The surface this binder covers is built around an exposed β-strand of the target, a dihydroneopterin aldolase/epimerase domain-containing protein from Puia. The 71-residue minibinder lays its fourth strand alongside it, backbone to backbone, while its helix leans on the neighbouring loops and a target helix. All structures and outcomes here are computed predictions, not assay measurements.

Target sequence: MVTVQLHNLLFSGRHGVFKEELATGNTFEVSLDVSYDESGRPFSGLDSIVNYVILFDIIKERMHQPSPLLEKIAEEIILKIRDQYPFVLEVVLSIYKLQAPIGNFQGKAGMTLRKKFTK

Starting binder: PPKVRRSDIKVTVRDGVWTLESADGSIRAKATVDGNELVIDIDVEEDADEELVERMYLALLEYGLEIAAAQ

The two are predicted to dock like this:
């Protein structure tokens, strides 16, 4: 099992339903793990079948599109990655708002979506 | 803590953590809220019903936002 990782990517965006977020935007932290079976592949994996530049471009393109639900963003990224690399067995993607406008809450809020493709 | 019963979703609540599981076991989701983070974790099998994933996510988000706002 090989995992390609892009962690702690920062994006500005206007995702969410709070009007303060839509007016000023927010900073989002995205982390991605893409896992596949290396059986029958070169042990070194340096000419990787999963290209992390392509993974980054998939994330970047989607993060530029405003959405009220982080779950929908995560789902669409994961499905696009599987469409690009049909041999991928698992994708884990997290999206956190670093400045969540929730009452007295002084922290980040987000979600992680883990999808297995065990067929 | 609120009680949610649905024929297609099983709910477990322990120590303030809500865990939802679809009846066929293809989706497991939980919400964790502490003083610094609201986190929703969703584990999905490939054949899971995408509409049910969205409904489970929204239910956990609503719960998590209520708890976070009360802190």
């Amino acid at each position: 099992m090989v995992t390609v990782q892009l962690h702690n990517l920062l994006f500005s965006g206007r995702h969410g339903v709070f009007k303060e977020e839509l007016a000023t935007g927010n900073t989002f932290e995205v982390s991605l793990d893409v896992s596949y079976d290396e059986s029958g592949r070169p042990f070194s994996g340096l000419d990787s079948i999963v290209n992390y530049v392509i993974l980054f471009d998939i994330i970047k393109e989607r993060m530029h599109q405003p959405s009220p639900l982080l779950e929908k963003i995560a789902e669409e990224i994961i499905l696009k990655i599987r469409d690009q690399y049909p041999f991928v067995l698992e994708v884990v993607l997290s999206i956190y708002k670093l400045q969540a406008p929730i009452g007295n809450f002084q922290g980040k809020a987000g979600m992680t979506l883990r999808k297995k493709f065990t067929k | 803590p609120p009680k949610v019963r649905r024929s297609d979703i099983k709910v477990t609540v322990r120590d303030g953590v809500w865990t939802l599981e679809s009846a066929d076991g293809s989706i497991r989701a939980k919400a964790t809220v502490d003083g610094n983070e609201l986190v929703i974790d969703i584990d999905v099998e490939e054949d899971a019903d995408e509409e049910l994933v969205e409904r489970m996510y929204l239910a956990l988000l609503e719960y998590g936002l209520e708890i976070a706002a009360a802190q």

The target's side of the strand pairing runs from K108 to K116. Each round alters the best design so far, and changed positions always belong to the binder.

Problem: Round 1 changes A to M at position 69. Does the binder become less sticky toward the target?

Solution: No, it is predicted to be about equally sticky. This helix position only grazes the target's I102 as alanine, and methionine reaches far enough to rest against it. The extra greasy contact brings no clear benefit, so the starting design stays.

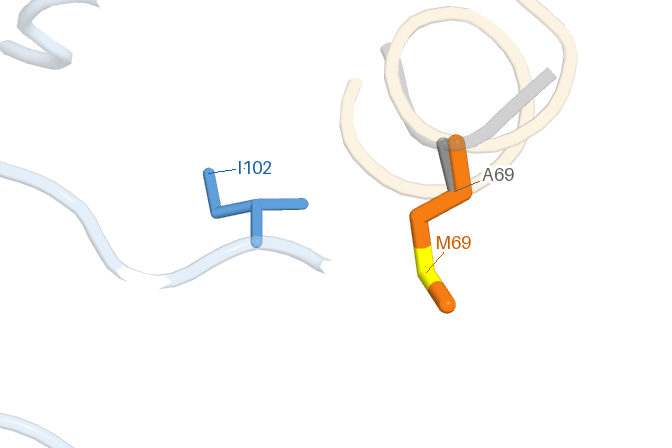
A to M at position 69 near the target's I102, with the old side chain gray, the new one orange and target residues blue. The close-ups each come from a single predicted structure, whose polar contacts are dashed; a bond that most other predictions lack is treated as absent in the text.

Problem: Round 2 changes I to M at position 40, D to L at 41 and E to L at 50. Would this variant outcompete the best design so far?

Solution: No, the prediction is that it would lose. On the binder's strand, M40 keeps its backbone bonds and meets the target's M111, while L41 settles against T112. On the helix, L50 removes a negative charge beside the target's E75. These look like gains, but the binder's V39 loses the target's Y96, and no single change can be blamed. We keep none.

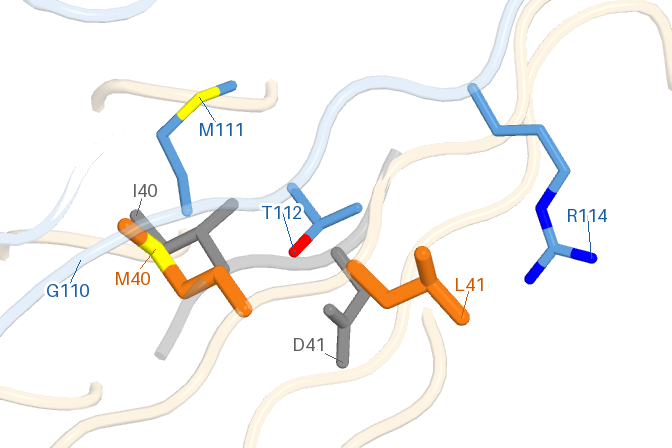
I to M at 40 and D to L at 41, with the target's G110, M111, T112 and R114.

Problem: Round 3 changes E to D at position 45 and L to E at 65. What is the consequence for binding?

Solution: Predicted binding is enhanced, and both changes carry forward. Neither alters its own contacts much: strand residue 45 still brushes the target's K115 and K116, and helix residue 65 still lies against I102. Elsewhere, the binder's E37 gains a salt bridge to the target's K108, and its V44 meets K115. The pair may help the strand settle, though we cannot divide the credit.

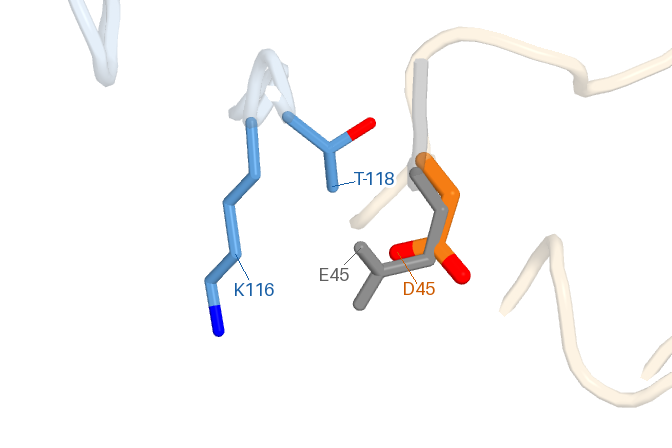
E to D at 45, with the target's K116 and T118.

Problem: Round 4 changes V to I at position 44, E to D at 50 and E to S at 65. Does the binder hold on more tightly?

Solution: No, predicted binding is far weaker, with no reliable placement on the target. Previously, V44 nestled against the target's L113 and K115, while E50 touched E75 and E65 touched I102. Isoleucine may crowd the strand, or the shorter residues may weaken the helix. All three are dropped.

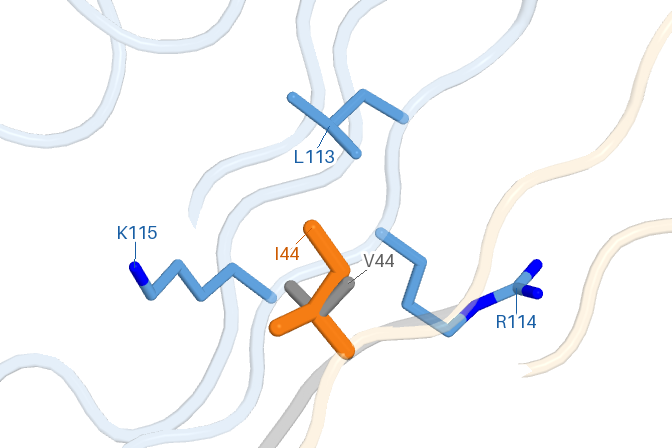
V to I at 44, with the target's L113, R114 and K115.

Problem: Round 5 changes I to T at position 42 and E to L at 54. Does the binder become less sticky?

Solution: Yes, much less in the prediction, and its position becomes uncertain. I42 sat mid-strand against the target's L113, and the helix's E54 lay against L69. Threonine may be too small and polar for that strand site, but the leucine could also be responsible. Neither stays.

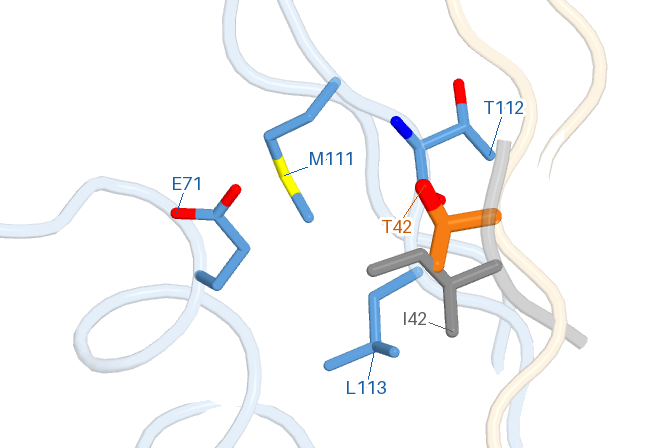
I to T at 42, with the target's E71, M111, T112 and L113.

Problem: Round 6 changes D to M at position 41 and Y to F at 57. Would this variant win a contest with the best design so far?

Solution: No, it is expected to lose. M41 makes fuller contact with the target's T112, and F57, on the helix, keeps tyrosine's contacts with E71 and M111. The binder's I40 and I42 also reach M111. The added packing does not explain the setback; perhaps the lost charge or hydroxyl matters. Both are discarded.

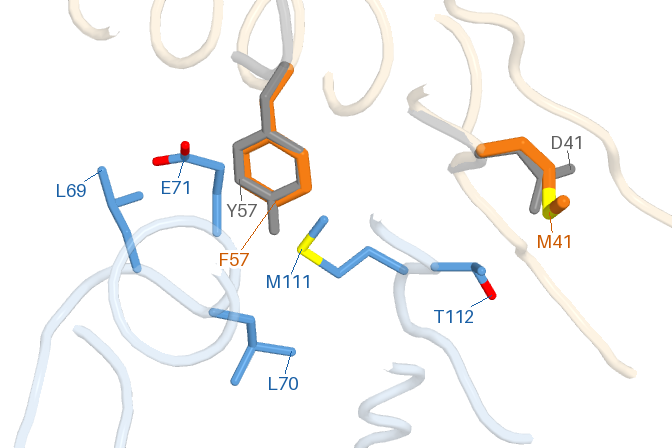
Y to F at 57 and D to M at 41, with the target's L69, E71, M111 and T112.

Problem: Round 7 changes E to S at position 37, D to Y at 45 and E to F at 46. How does binding respond?

Solution: Predicted binding is greatly reduced, and no convincing complex emerges. E37 had paired with the target's K108. E46, in the loop after the strand, had formed a salt bridge with R82 and hydrogen bonds with T118. Stripping acids from a binder that faces so many positive charges is a plausible cause, and we leave this set behind.

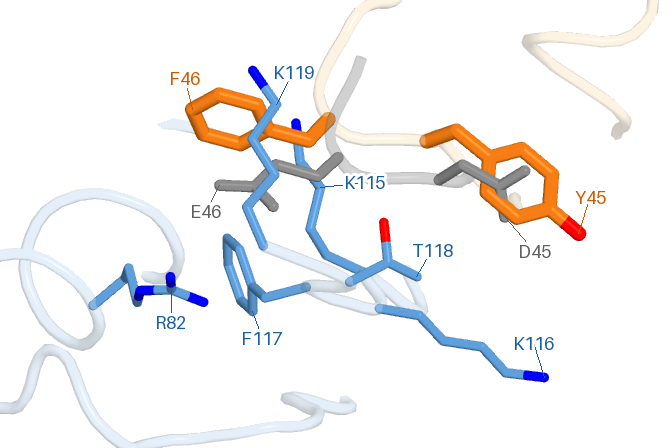
E to F at 46 and D to Y at 45, with the target's R82 and K115 through K119.

Problem: Round 8 changes A to S at position 23, L to F at 38 and I to A at 40. Is the grip any tighter?

Solution: No, it is computed to be far weaker, without a dependable binding position. Loop residue A23 had no steady contact, but L38 and I40 bonded to the target's backbone, with L38 also against A109. Enlarging one strand side chain while shrinking another may spoil the fit. None is kept.

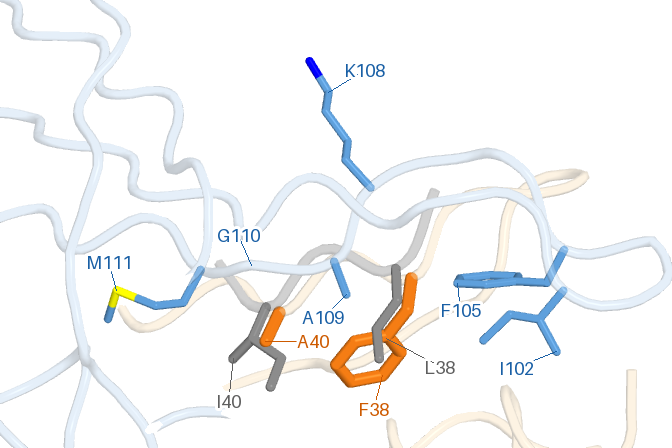
L to F at 38 and I to A at 40, with the target's I102, F105 and K108 through M111.

Problem: Round 9 changes L to I at position 38 and E to R at 46. Does the binder lose stickiness?

Solution: Yes, a great deal is predicted to go. I38 preserves leucine's contacts and adds the target's F105. R46, however, gives up the bonds to R82, K116 and T118, and the binder's V44 slips off L113. A positive charge near the target's R82 is the likelier culprit, though it is not tested alone. Both changes go.

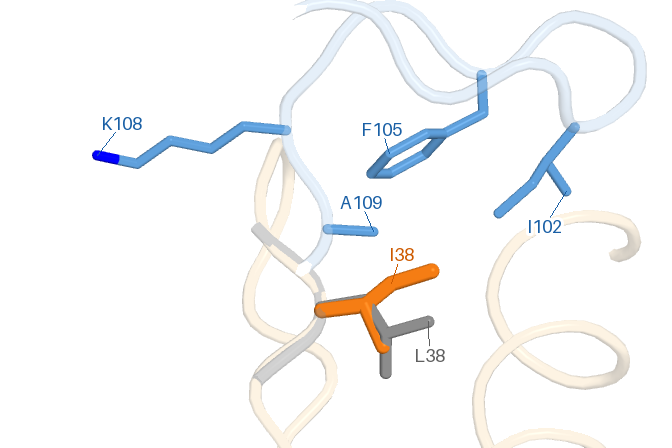
L to I at 38, with the target's I102, F105, K108 and A109.

Problem: Round 10 changes L to K at position 38. Would this variant outcompete the best design so far?

Solution: No, it is predicted to lose badly, and it cannot be placed with confidence. Leucine lay against the target's A109, near the greasy I102 and F105. Putting a charge there probably costs too much, so leucine stays.

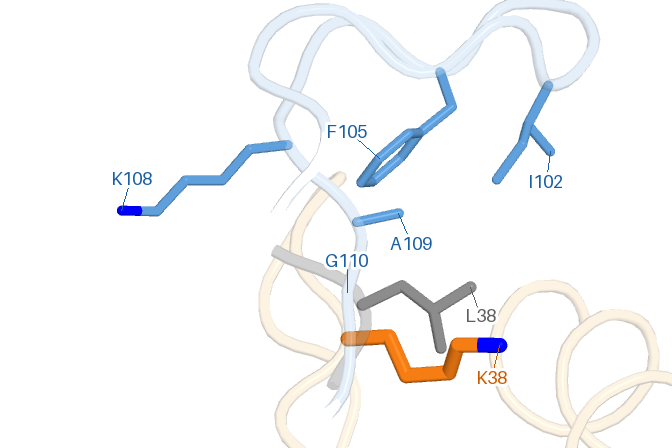
L to K at 38, laid onto the earlier design's pose, with the target's I102, F105 and A109.

Problem: Round 11 changes D to L at position 45 and E to R at 54. What happens to binding?

Solution: It falls steeply in the prediction, leaving no trustworthy arrangement. D45 only skimmed the target's K115 and K116, and E54 rested on L69. Both changes make the binder more positive, which may suit this lysine-rich surface poorly. We drop them.

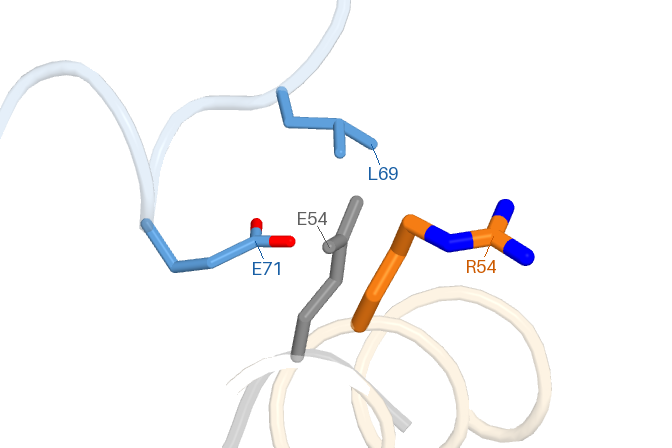
E to R at 54, with the target's L69 and E71.

Problem: Round 12 changes V to P at position 39 and E to R at 50. Does this variant bind more tightly?

Solution: No, modelled binding is far weaker, and the docking is unresolved. V39 touched the target's Y96, and E50 lay against E75. Proline lacks a backbone NH and tends to disrupt strands, but the arginine's share is unknown from this pair. Neither survives.

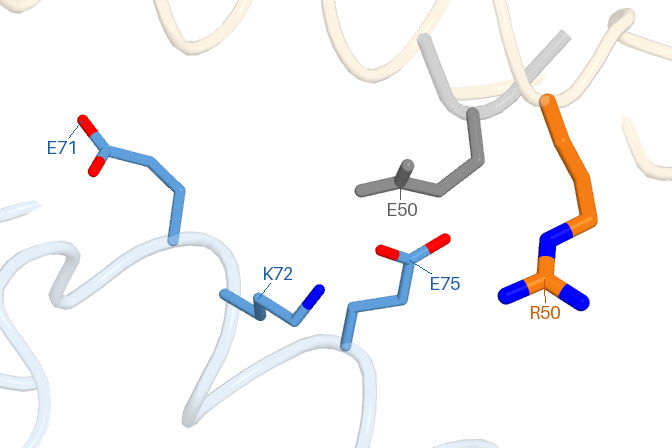
E to R at 50, with the target's E71, K72 and E75.

Problem: Round 13 changes L to N at position 38. Is the binder less sticky?

Solution: Yes, far less by prediction, again with no settled position. Asparagine is close to leucine in size but polar. Together with the lysine result, this suggests that the site by the target's A109 needs a hydrophobic side chain. Leucine remains.

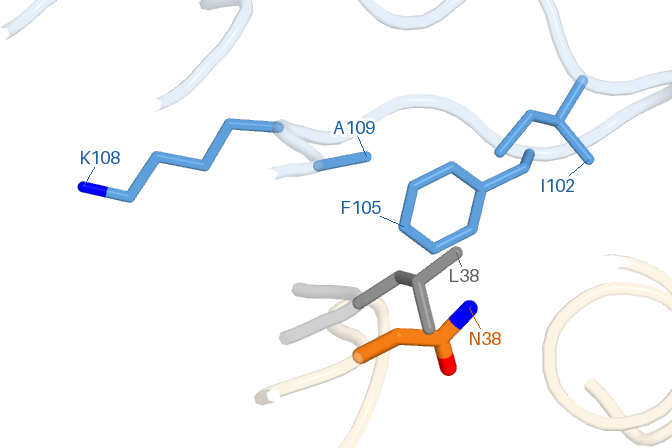
L to N at 38, laid onto the earlier design's pose, with the target's I102, F105 and A109.

Problem: Round 14 changes L to V at position 58 and A to D at 68. Would this variant beat the best design so far?

Solution: No, it is expected to lose by a wide margin. The two helix positions still touch the target's L69 and F105, respectively, and the binder's I40 gains M111. But the start of the strand loosens: N36 and E37 lose their bonds to the target's K108, and L38 leaves A109. A charge against F105 may disturb this corner, although valine could contribute. Both are set aside.

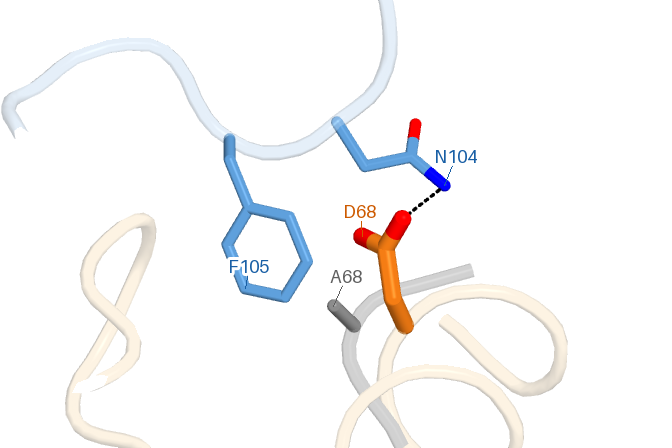
A to D at 68, with the old binder laid onto the new pose beside the target's N104 and F105.

Problem: Round 15 changes E to R at position 50, this time alone. What is the effect on binding?

Solution: Predicted binding is sharply reduced. Arginine turns a like-charge encounter with the target's E75 into a salt bridge, so that contact cannot explain the result. The target's positive K72 is also nearby and may prefer an acid. E50 stays, and we learn that round 12 did not need proline to go badly.

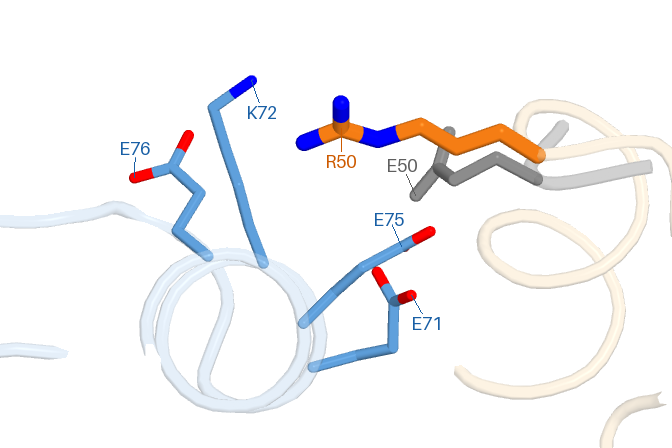
E to R at 50, with the target's E71, K72, E75 and E76.

Problem: Round 16 changes I to L at position 40 and E to D at 46. Does the binder attach more tightly?

Solution: No, the computed binding is much weaker. L40 keeps its backbone bonds and adds the target's M111. D46 retains K116, F117 and T118 but loses the salt bridge to R82, presumably because aspartate is shorter. That echoes round 9, although leucine's role is not separated out. We keep neither.

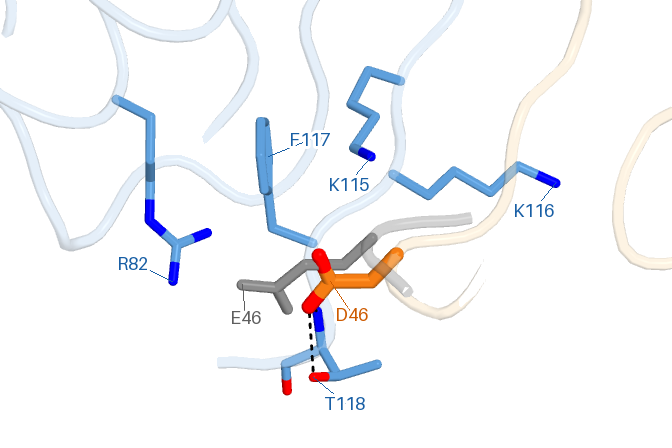
E to D at 46, with the target's R82 and K115 through T118.

Problem: Round 17 changes W to K at position 18. Does the binder become less sticky?

Solution: No, it is predicted to become stickier, and lysine carries forward. Neither residue, on the binder's second strand, makes steady contact with the target. The binder's A68 newly touches the target's I102, hinting at a shift in the helix, but any effect is indirect and the cause is unclear.

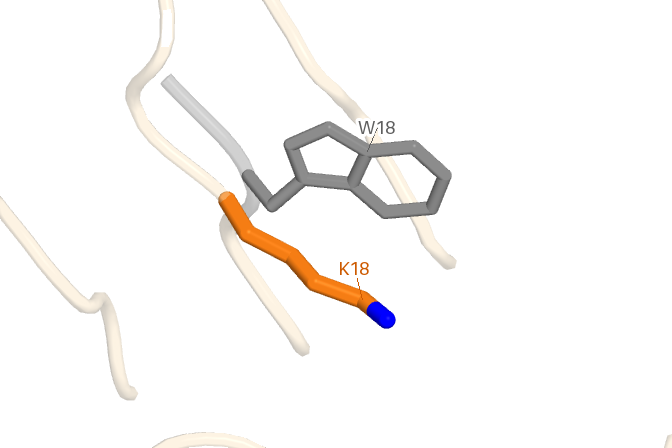
W to K at 18, with no target residue close enough to be drawn.

Problem: Round 18 changes K to T at position 3, R to E at 14 and V to S at 39. Would this variant outcompete the best design so far?

Solution: Yes, the prediction says it would, and all three stay. Positions 3 and 14 lie away from the interface but make the binder more negative. S39 replaces valine's greasy contact with a hydrogen bond to the target's Y96. The binder's E37 also bonds to Y96, and its D43 gains a salt bridge to R114. Polar contacts and overall charge could both be helping.

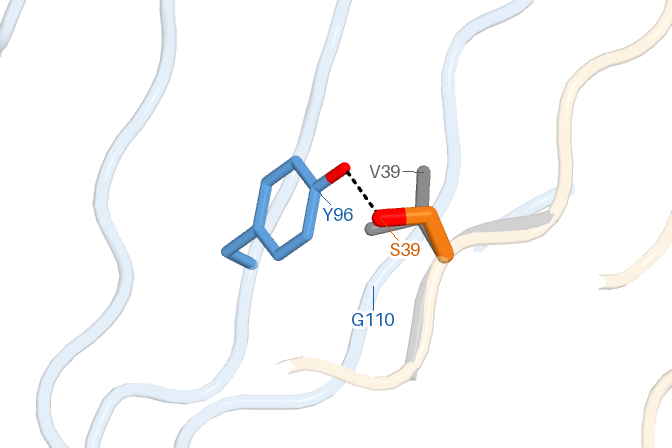
V to S at 39, with the target's Y96 and G110.

The round 18 design is the best overall, combining the changes from rounds 3, 17 and 18. It is predicted to bind far better than the start, with a confidently modelled interface.

Final binder: PPTVRRSDIKVTVEDGVKTLESADGSIRAKATVDGNELSIDIDVDEDADEELVERMYLALLEYGEEIAAAQ

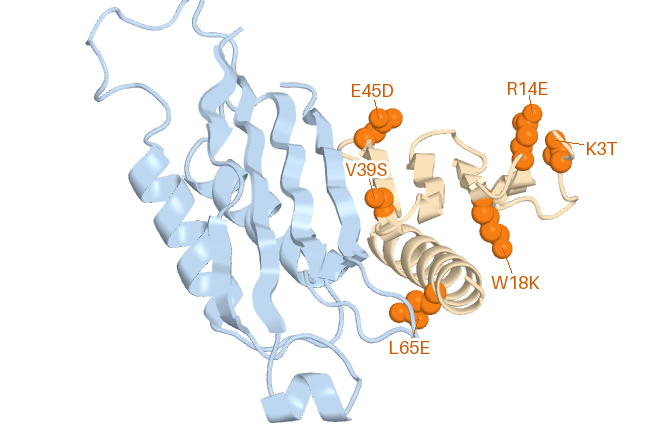
The final complex, with the target pale blue, the binder pale orange and side chains that differ from the start as orange spheres.

What does this target want? The predictions favor an intact binder strand, with positions 36 to 46 pairing along the target's K108 to K116. Hydrophobic L38, I40, I42 and V44 meet the target's A109, M111, L113 and K115, with the clearest evidence for leucine at 38. Between them, the best design has polar residues: E37 and S39 for the target's Y96, and D43 for R114. At 46, the predictions favor an acid long enough to reach the target's R82.

On the binder's helix, they favor keeping E50, which ends up bridging to the target's K72. E54, Y57 and L58 cover the target's L69, while E65 and a small A68 sit by I102 and F105.

Avoid polar or charged residues at 38 and arginine at 50. Replacing E46, putting proline in the strand and charging position 68 also look risky, though these were only tried alongside other changes. Extra hydrophobic contact is no guarantee of better predicted binding, and positions away from the interface deserve a look too.